Scientist: Which surface does the binder cover? The target is a bacterial YbhB/YbcL family Raf kinase inhibitor-like protein, and the binder is a 65-residue helical minibinder.

Target sequence: MKLESDAFSANGTIPSKYTCDRQDFSPPLKWDAPPTGTQSLALIVDDPDAPMGTFVHWVLYDLPTEITNLPEAVPNDATLASGGTQGKNDFGKLGYGGPCPPSGTHRYFFKLYALDRYLELASGATKEQLEAAMNGHILAAAELIGRYSRQR

Starting binder: RNIMDVDLETLKKLSEEQLRDFFEFYGGVLERRVVEDGVPPEEFDDFDKKILELLFQVADLLAQM

In silico complex, binder last:
Amino acid sequence: MKLESDAFSANGTIPSKYTCDRQDFSPPLKWDAPPTGTQSLALIVDDPDAPMGTFVHWVLYDLPTEITNLPEAVPNDATLASGGTQGKNDFGKLGYGGPCPPSGTHRYFFKLYALDRYLELASGATKEQLEAAMNGHILAAAELIGRYSRQR
Amino acid sequence: RNIMDVDLETLKKLSEEQLRDFFEFYGGVLERRVVEDGVPPEEFDDFDKKILELLFQVADLLAQM
């Protein structure tokens, strides 16, 4: 299972339109087929380079297996029209919040998980709640790393 | 690592540069909550309140340098 974006290469720079320096909406994502037995997908986007802890940018779960991509600018709604439920990021909001490092270059880990079930968590789950629910149910994981530094 | 587990003793081990980086990062997070999202401080959740506590402690440590 492989996770990619048409907007940036692995370990490449995330364009400013997906960050606090511009429109701050989600980048497009695409992936290939998950393993046989996958019942749902989950996505976590986080920044481990934040001071004293990992900062969470996006929590998304219960994606149908028929979904092989996400368009840019996924709305910050509790649920997606295509299927899927959005959790709470560390900006205190549902859905995606973009890179906003005040200084230096931070790494943003887009992590996709193939799960053997639907989790059926309510909207607004935190990363910690999602990870607890995924424990023992992960069939595969994929990772895409983007980088960003402020446009100054 | 989890920001909720950070305490003053952990902050005291940081360099001046690390303390300034912390202050800029998390100060920015709370500023956006108040200014862009319109969330008044009295409506801060436990995560926001923890960040605010740490920011005051970092400011005090920086003032001693």

Colleague: Mostly loops. The target's P51, M52 and P102, with F55 on a strand, form a nonpolar patch, bordered by F91 and charged residues such as D24, D90 and K93. The binder lays its second helix across it, with F22, F25, Y26 and V29 facing the patch, while F47 on the third helix meets the target's D90. All structures and binding effects here are computed, not measured in a laboratory.

Scientist: Will the target be bound less tightly after R1M/S15N/D21E/F47R?

Colleague: No, about equally tightly, by prediction. The binder's R47 gains a salt bridge and a hydrogen bond with the target's D90. However, E21 gives up aspartate's hydrogen bond to the target's S103, M1 only grazes G53, and the binder's Y26 loses touch with P51. N15 is off the interface. Gains and losses may cancel, and the start remains the working design.

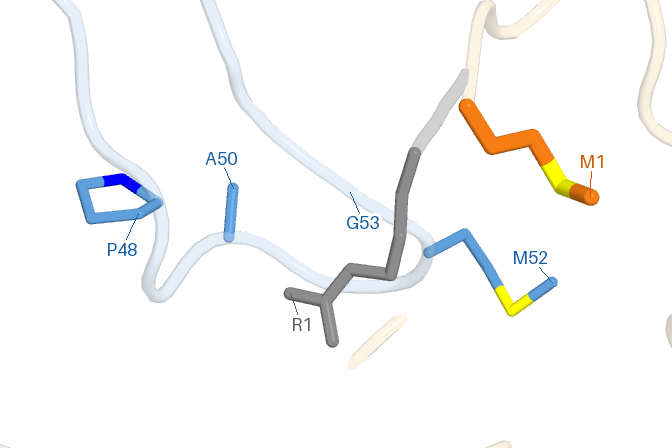
R1M near the target's M52 and G53, with the old side chain gray, the new one orange and target residues blue. In every panel, a dashed line is a polar contact in that particular model; the text follows the consensus of the predictions, so the two can differ.

Scientist: Would F25V/F47R make the binder better?

Colleague: Probably not; it looks far worse. Phenylalanine 25, mid-way along the second helix, reaches the target's A50, P51, F55, P102 and H106. The shorter valine misses A50 and H106, probably leaving the site underfilled, although R47 again pairs with the target's D90.

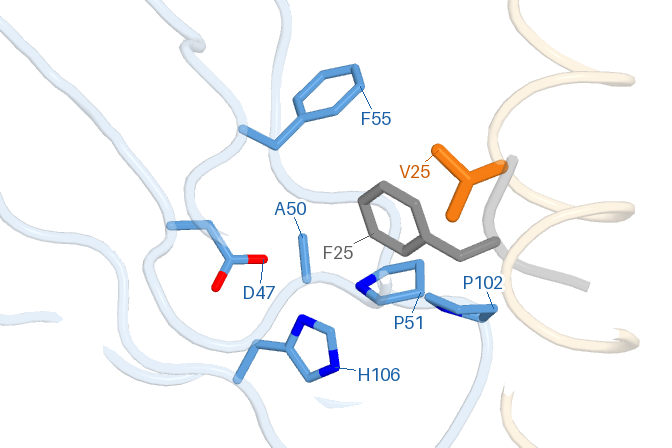
F25V among the target's A50, P51, F55, P102 and H106.

Scientist: Up, down or flat: how does F47R alone affect binding?

Colleague: Up, in the prediction, so this becomes the working design. Phenylalanine merely rests against the target's D90, whereas arginine complements its charge and hydrogen-bonds to its backbone. The binder's Y26 loses its hydrogen bond to the target's P51, apparently an affordable price. This also points to F25V as the cause of the previous drop.

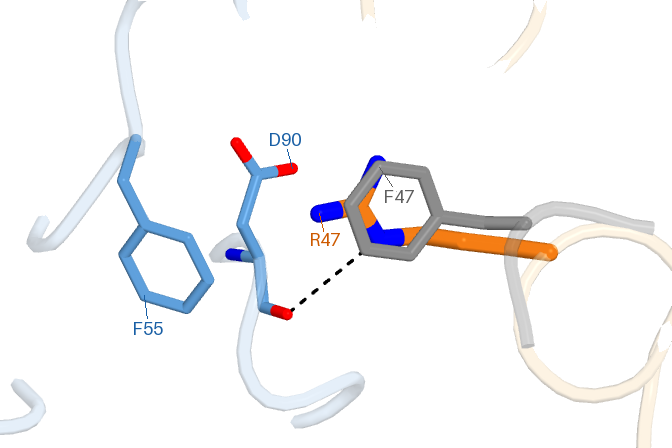
F47R beside the target's D90 and F55.

Scientist: If the working design acquires T10D/F25H/E53K/Q64E, which way would binding move?

Colleague: Upward, most likely, and all four are carried forward. Histidine keeps a flat ring against the target's P51, F55 and P102, though it no longer reaches A50 or H106. The binder's E24 gains a salt bridge to the target's R152, and V29 picks up F91. D10 touches the target's M52 as threonine did, while K53 and E64 make no lasting contact. No single mutation can take the credit.

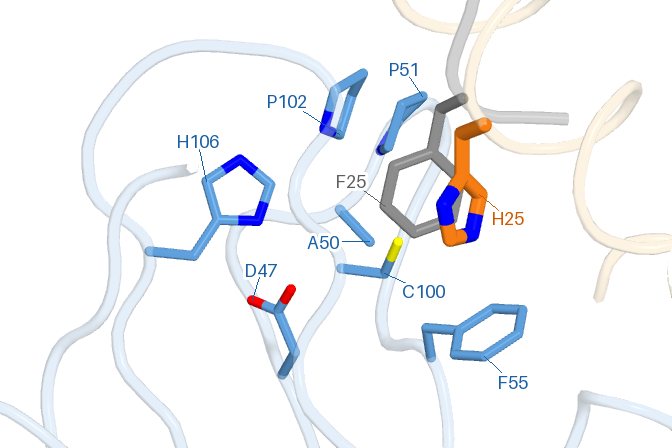
F25H with the target's P51, F55, P102 and neighbors.

Scientist: Will the target be held less tightly after R1K/D10E/Y26K/E36M?

Colleague: Yes, far less tightly, as modelled. The binder's Y26 lies against the target's F55, and lysine trades that aromatic contact for a hydrogen bond to P51's backbone. E10 draws back from the target's M52, M36 loses a faint contact with K93, and K1 stays marginal. The missing ring is a plausible cause, but it isn't isolated.

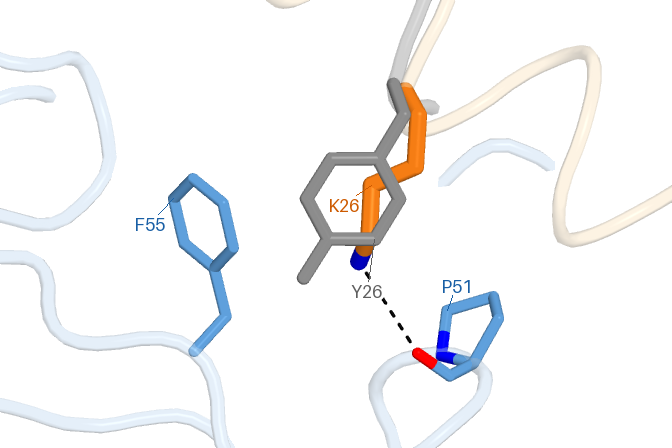
Y26K beside the target's P51 and F55.

Scientist: Would H25V/R32W/R33M/D37Y improve the binder?

Colleague: Probably not; it looks much worse. Valine touches the same target residues as histidine, but with less surface. Further along the helix, W32 leaves the target's F91 for K93, M33 settles on G92, and Y37 stays against K93. Losing the ring at 25 and three charges beside a polar rim could each matter.

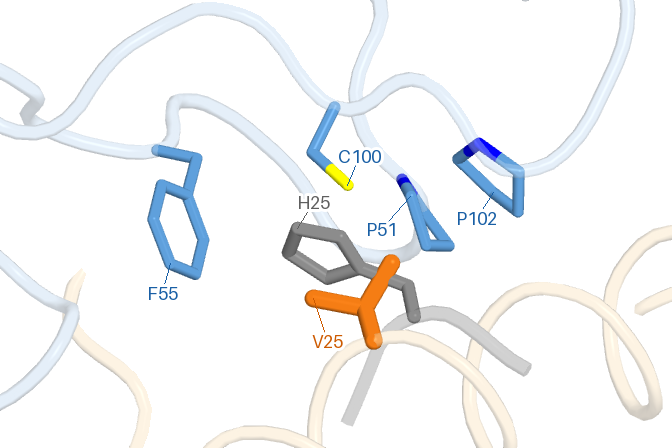
H25V amid the target's P51, F55, C100 and P102.

Scientist: Does V29D send binding up, down or nowhere?

Colleague: Sharply down, by prediction. The binder's valine sits against the target's F55 and F91, while aspartate loses F55 and only brushes F91. A carboxylate beside aromatic rings probably sheds water without finding a partner. New hydrogen bonds from the binder's R1 and R47 don't make up for it.

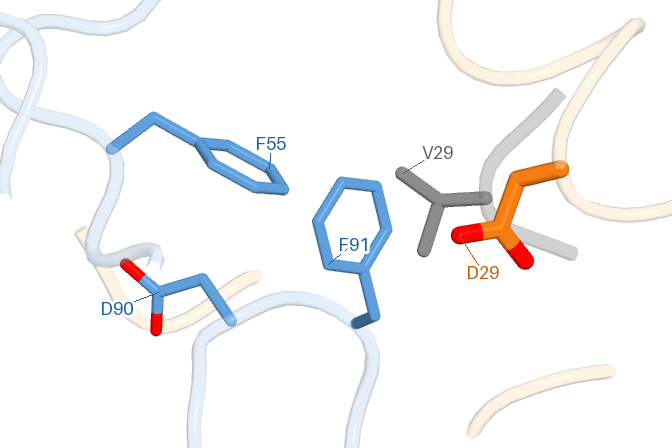
V29D near the target's F55, D90 and F91.

Scientist: Suppose the working design takes on S15N/P40A. Where would binding go?

Colleague: Probably nowhere; it stays flat. Both positions lie in binder loops and have no lasting contact with the target before or after. The working design is unchanged.

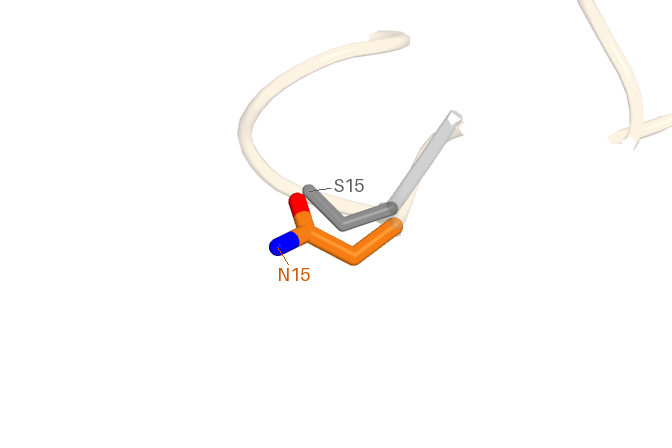
S15N, with no target residue close enough to draw.

Scientist: Will binding be weaker after D21S/F22L/H25I/R47K?

Colleague: Yes, it is predicted to be far weaker. The mutant can't be placed reliably on the target, so its new contacts are unknown. It alters the side chains that bond to the target's S103 and D90, and removes both rings that meet P51. Several supports change together, so none can be singled out.

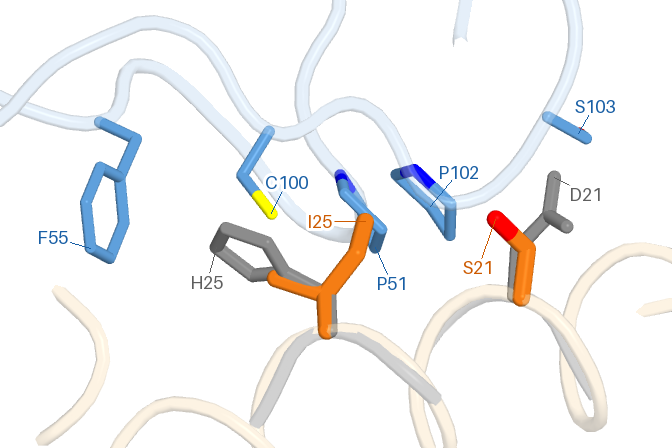
H25I and D21S, laid onto the earlier design's pose, near the target's P51, F55, P102 and S103.

Scientist: Would H25M/Y26V give a better binder?

Colleague: Probably not; it looks far worse. Methionine keeps the target's P51 and F55 but loses P102, and valine at 26 no longer reaches F55. The binder's R47 also loses its salt bridge to D90. Both replacements are nonpolar, which suggests that shape and reach matter as well as greasiness.

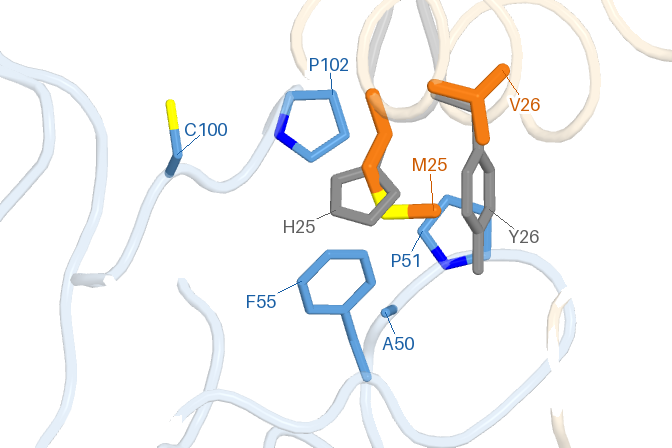
H25M and Y26V by the target's P51, F55 and P102.

Scientist: Up, down or flat for L14Y/R32N?

Colleague: Down by a lot, the prediction says. Tyrosine touches the target's M52 as leucine did, but the binder's V6 and D10 lose M52 while L11 gains it, perhaps because the larger ring rearranges that corner. N32 gives up the target's F91 for a hydrogen bond to K93. Either change could be responsible.

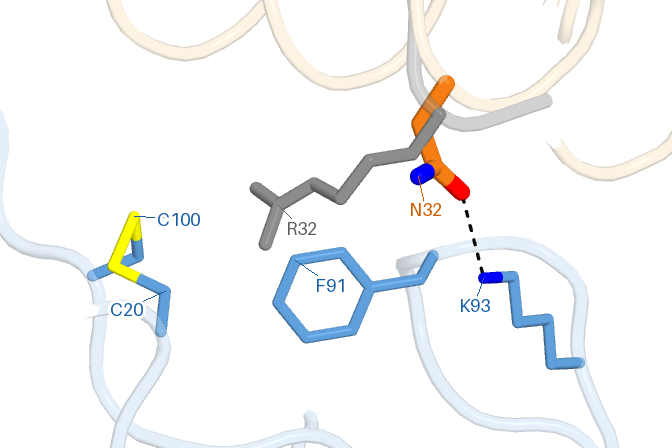
R32N near the target's C20, F91, K93 and C100.

Scientist: If G28T/D48E goes in, which direction would binding take?

Colleague: Upward, most likely, and this is the new working design. Threonine adds a side chain on the second helix that just reaches the target's C100, while position 48 stays off the interface. The binder's R33 gains the target's G92, but D10 loosens from M52 and R32 from F91. These contacts don't clearly explain the gain. Replacing flexible glycine might steady the helix.

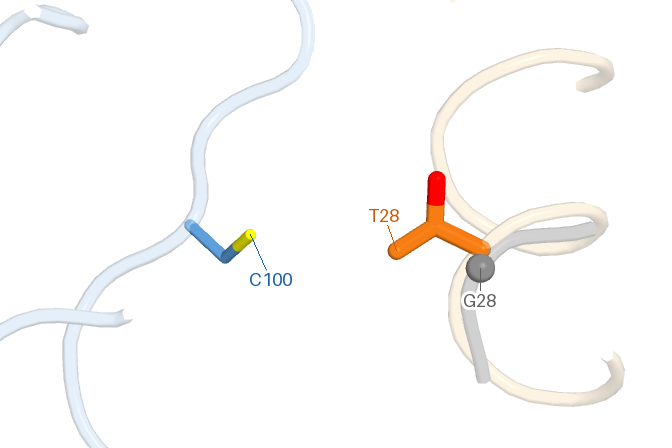
G28T beside the target's C100.

Scientist: Will the target be bound less tightly after R1H/D21F/E24K/H25M?

Colleague: Yes, the predicted loss is large, and no trustworthy arrangement of the complex emerges. In the working design, D21 hydrogen-bonds to the target's S103, E24 pairs with R152 and H25 meets the nonpolar patch, while R1 is peripheral. Phenylalanine can't make that hydrogen bond, and lysine would be expected to repel the target's arginine.

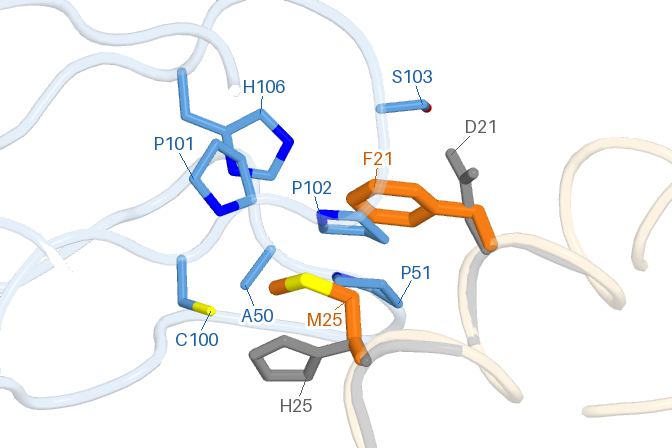
H25M and D21F, laid onto the earlier design's pose, near the target's P51, P102, S103 and H106.

Scientist: Would F22W/H25D make it a better binder?

Colleague: Probably not; it looks much worse. Tryptophan retains phenylalanine's contacts with the target's P51 and M52, but aspartate at 25 keeps only P102, losing P51 and F55. The binder's D37 also loosens from the target's K93. A short, charged side chain seems ill suited to this patch, though tryptophan's bulk may contribute.

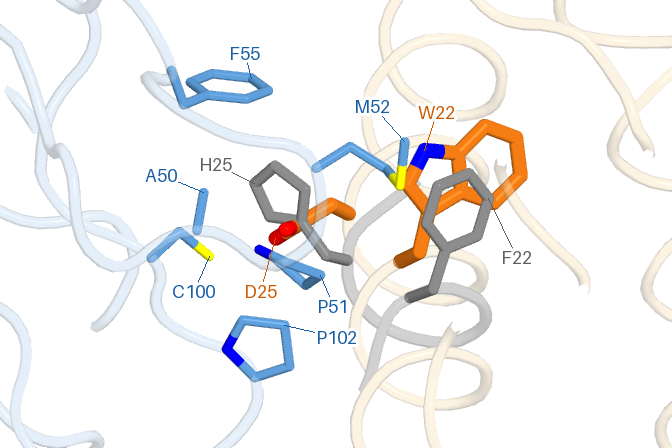
H25D and F22W with the target's P51, M52, F55 and P102.

Scientist: Is binding up, down or flat with L14K/D21F?

Colleague: Far down, as computed, and the binder's position is too uncertain to read new contacts. Lysine puts a charge where leucine covered the target's M52, and phenylalanine removes the hydrogen-bond partner for S103. Either could unsettle the interface.

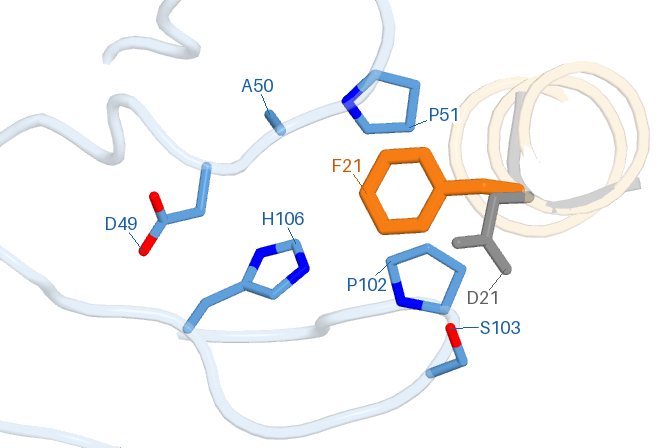
D21F, laid onto the earlier design's pose, near the target's P51, P102 and S103.

Scientist: Imagine the working design with D10K/R33I. Which way does binding move?

Colleague: Steeply downward, most likely. Position 10, on the first helix, only skims the target's M52 with either residue. Isoleucine loses arginine's contact with the target's G92 and just brushes F91. The binder's R32 now sits near the like-charged K93 of the target, although E36 gains a salt bridge there. These small shifts don't fully explain so large a drop.

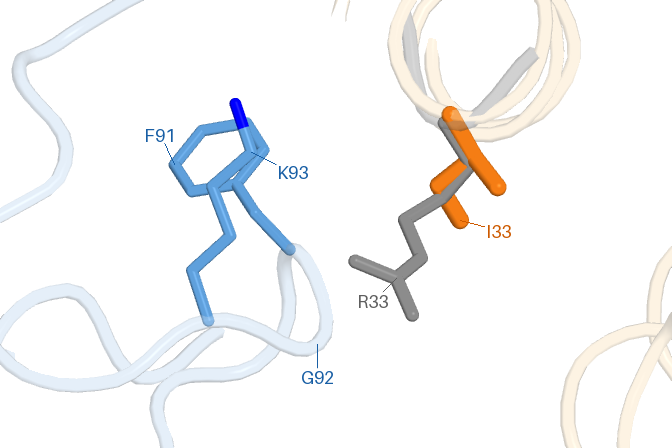
R33I beside the target's F91, G92 and K93.

Scientist: Will the grip on the target weaken after D21N/F22L/D37Y/D45W?

Colleague: Yes, greatly, in the model. N21 keeps the hydrogen bond to the target's S103 but loses P102, and L22 still meets P51 and M52. Y37 replaces a salt bridge to the target's K93 with a hydrogen bond, and W45 loses a faint contact with K88. Removing three acidic groups may hurt, especially as the binder's R32 again approaches K93.

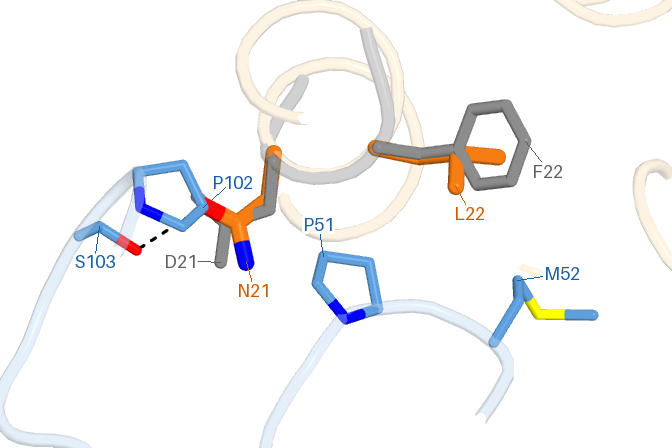
D21N and F22L by the target's P51, M52, P102 and S103.

Scientist: Would F22Y/R32K make the binder better?

Colleague: Probably not; it looks worse, though not drastically. Tyrosine still lies against the target's P51 and M52, and lysine keeps the salt bridge to the target's D24 while adding contact with F91. The contacts don't account for the decline. A hydroxyl near nonpolar surface, or the loss of arginine's broader charged group, might.

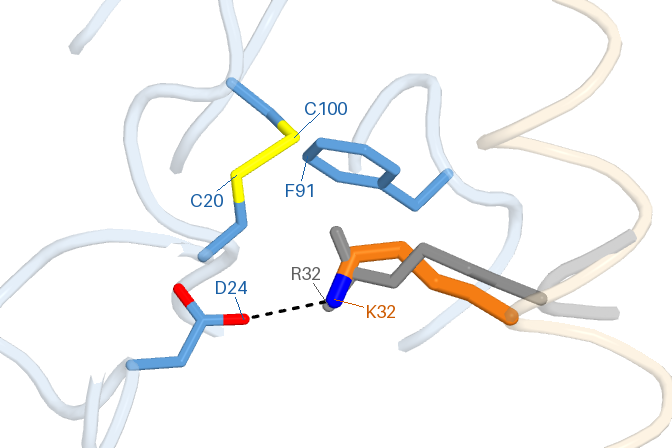
R32K near the target's C20, D24, F91 and C100.

Scientist: Up, down or flat: what does H25E do?

Colleague: Down, by a large predicted margin. Glutamate keeps the target's F55 and P102 but loses P51, and brings its negative charge close to the target's D47. The binder's R33 and D37 also slip from G92 and K93. Repulsion and the lost ring are both plausible causes.

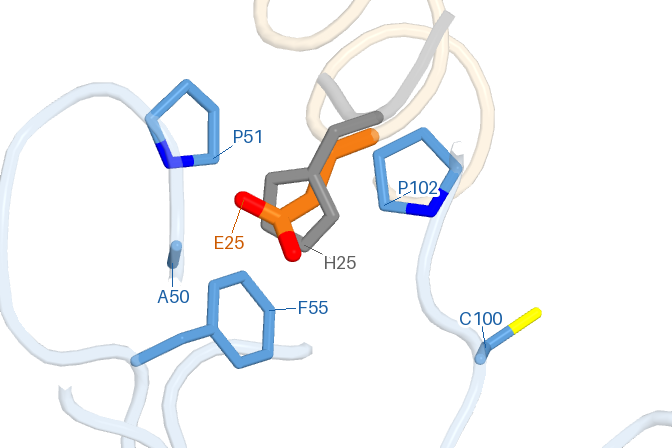
H25E among the target's A50, P51, F55, C100 and P102.

Scientist: Which design comes out best overall?

Colleague: The one carrying T10D/F25H/G28T/F47R/D48E/E53K/Q64E. It is predicted to bind far better than the start, with a confidently modelled interface.

Its sequence: RNIMDVDLEDLKKLSEEQLRDFFEHYGTVLERRVVEDGVPPEEFDDREKKILKLLFQVADLLAEM

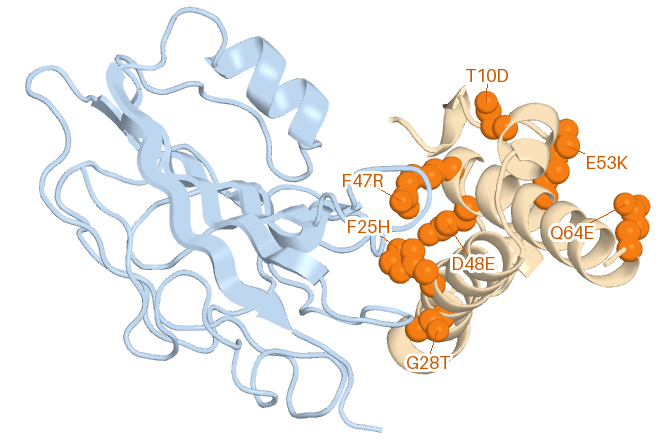
The whole final complex, with the target pale blue, the binder pale orange and side chains that differ from the start as orange spheres.

Scientist: So what does this target want from a binder?

Colleague: The predictions favor a helix that covers the nonpolar patch with rings: F22 on the target's P51 and M52, histidine or phenylalanine at 25 against P51, F55 and P102, and Y26 on F55. Nonpolar V29 belongs against the target's F55 and F91, with the binder's V6 and L14 covering M52.

Around the rim, they favor matched polar partners. The clearest is the binder's R47 with the target's D90. The binder's D21, E24, R32 and D37 meet the target's S103, R152, D24 and K93 respectively, though their value is less certain because they only change alongside other mutations.

The main things to avoid are an acidic side chain at 25 or 29 and valine in place of the ring at 25. Mutants that drop the ring at 26 or strip the rim's charges also fare badly in the predictions, even when they gain a hydrogen bond.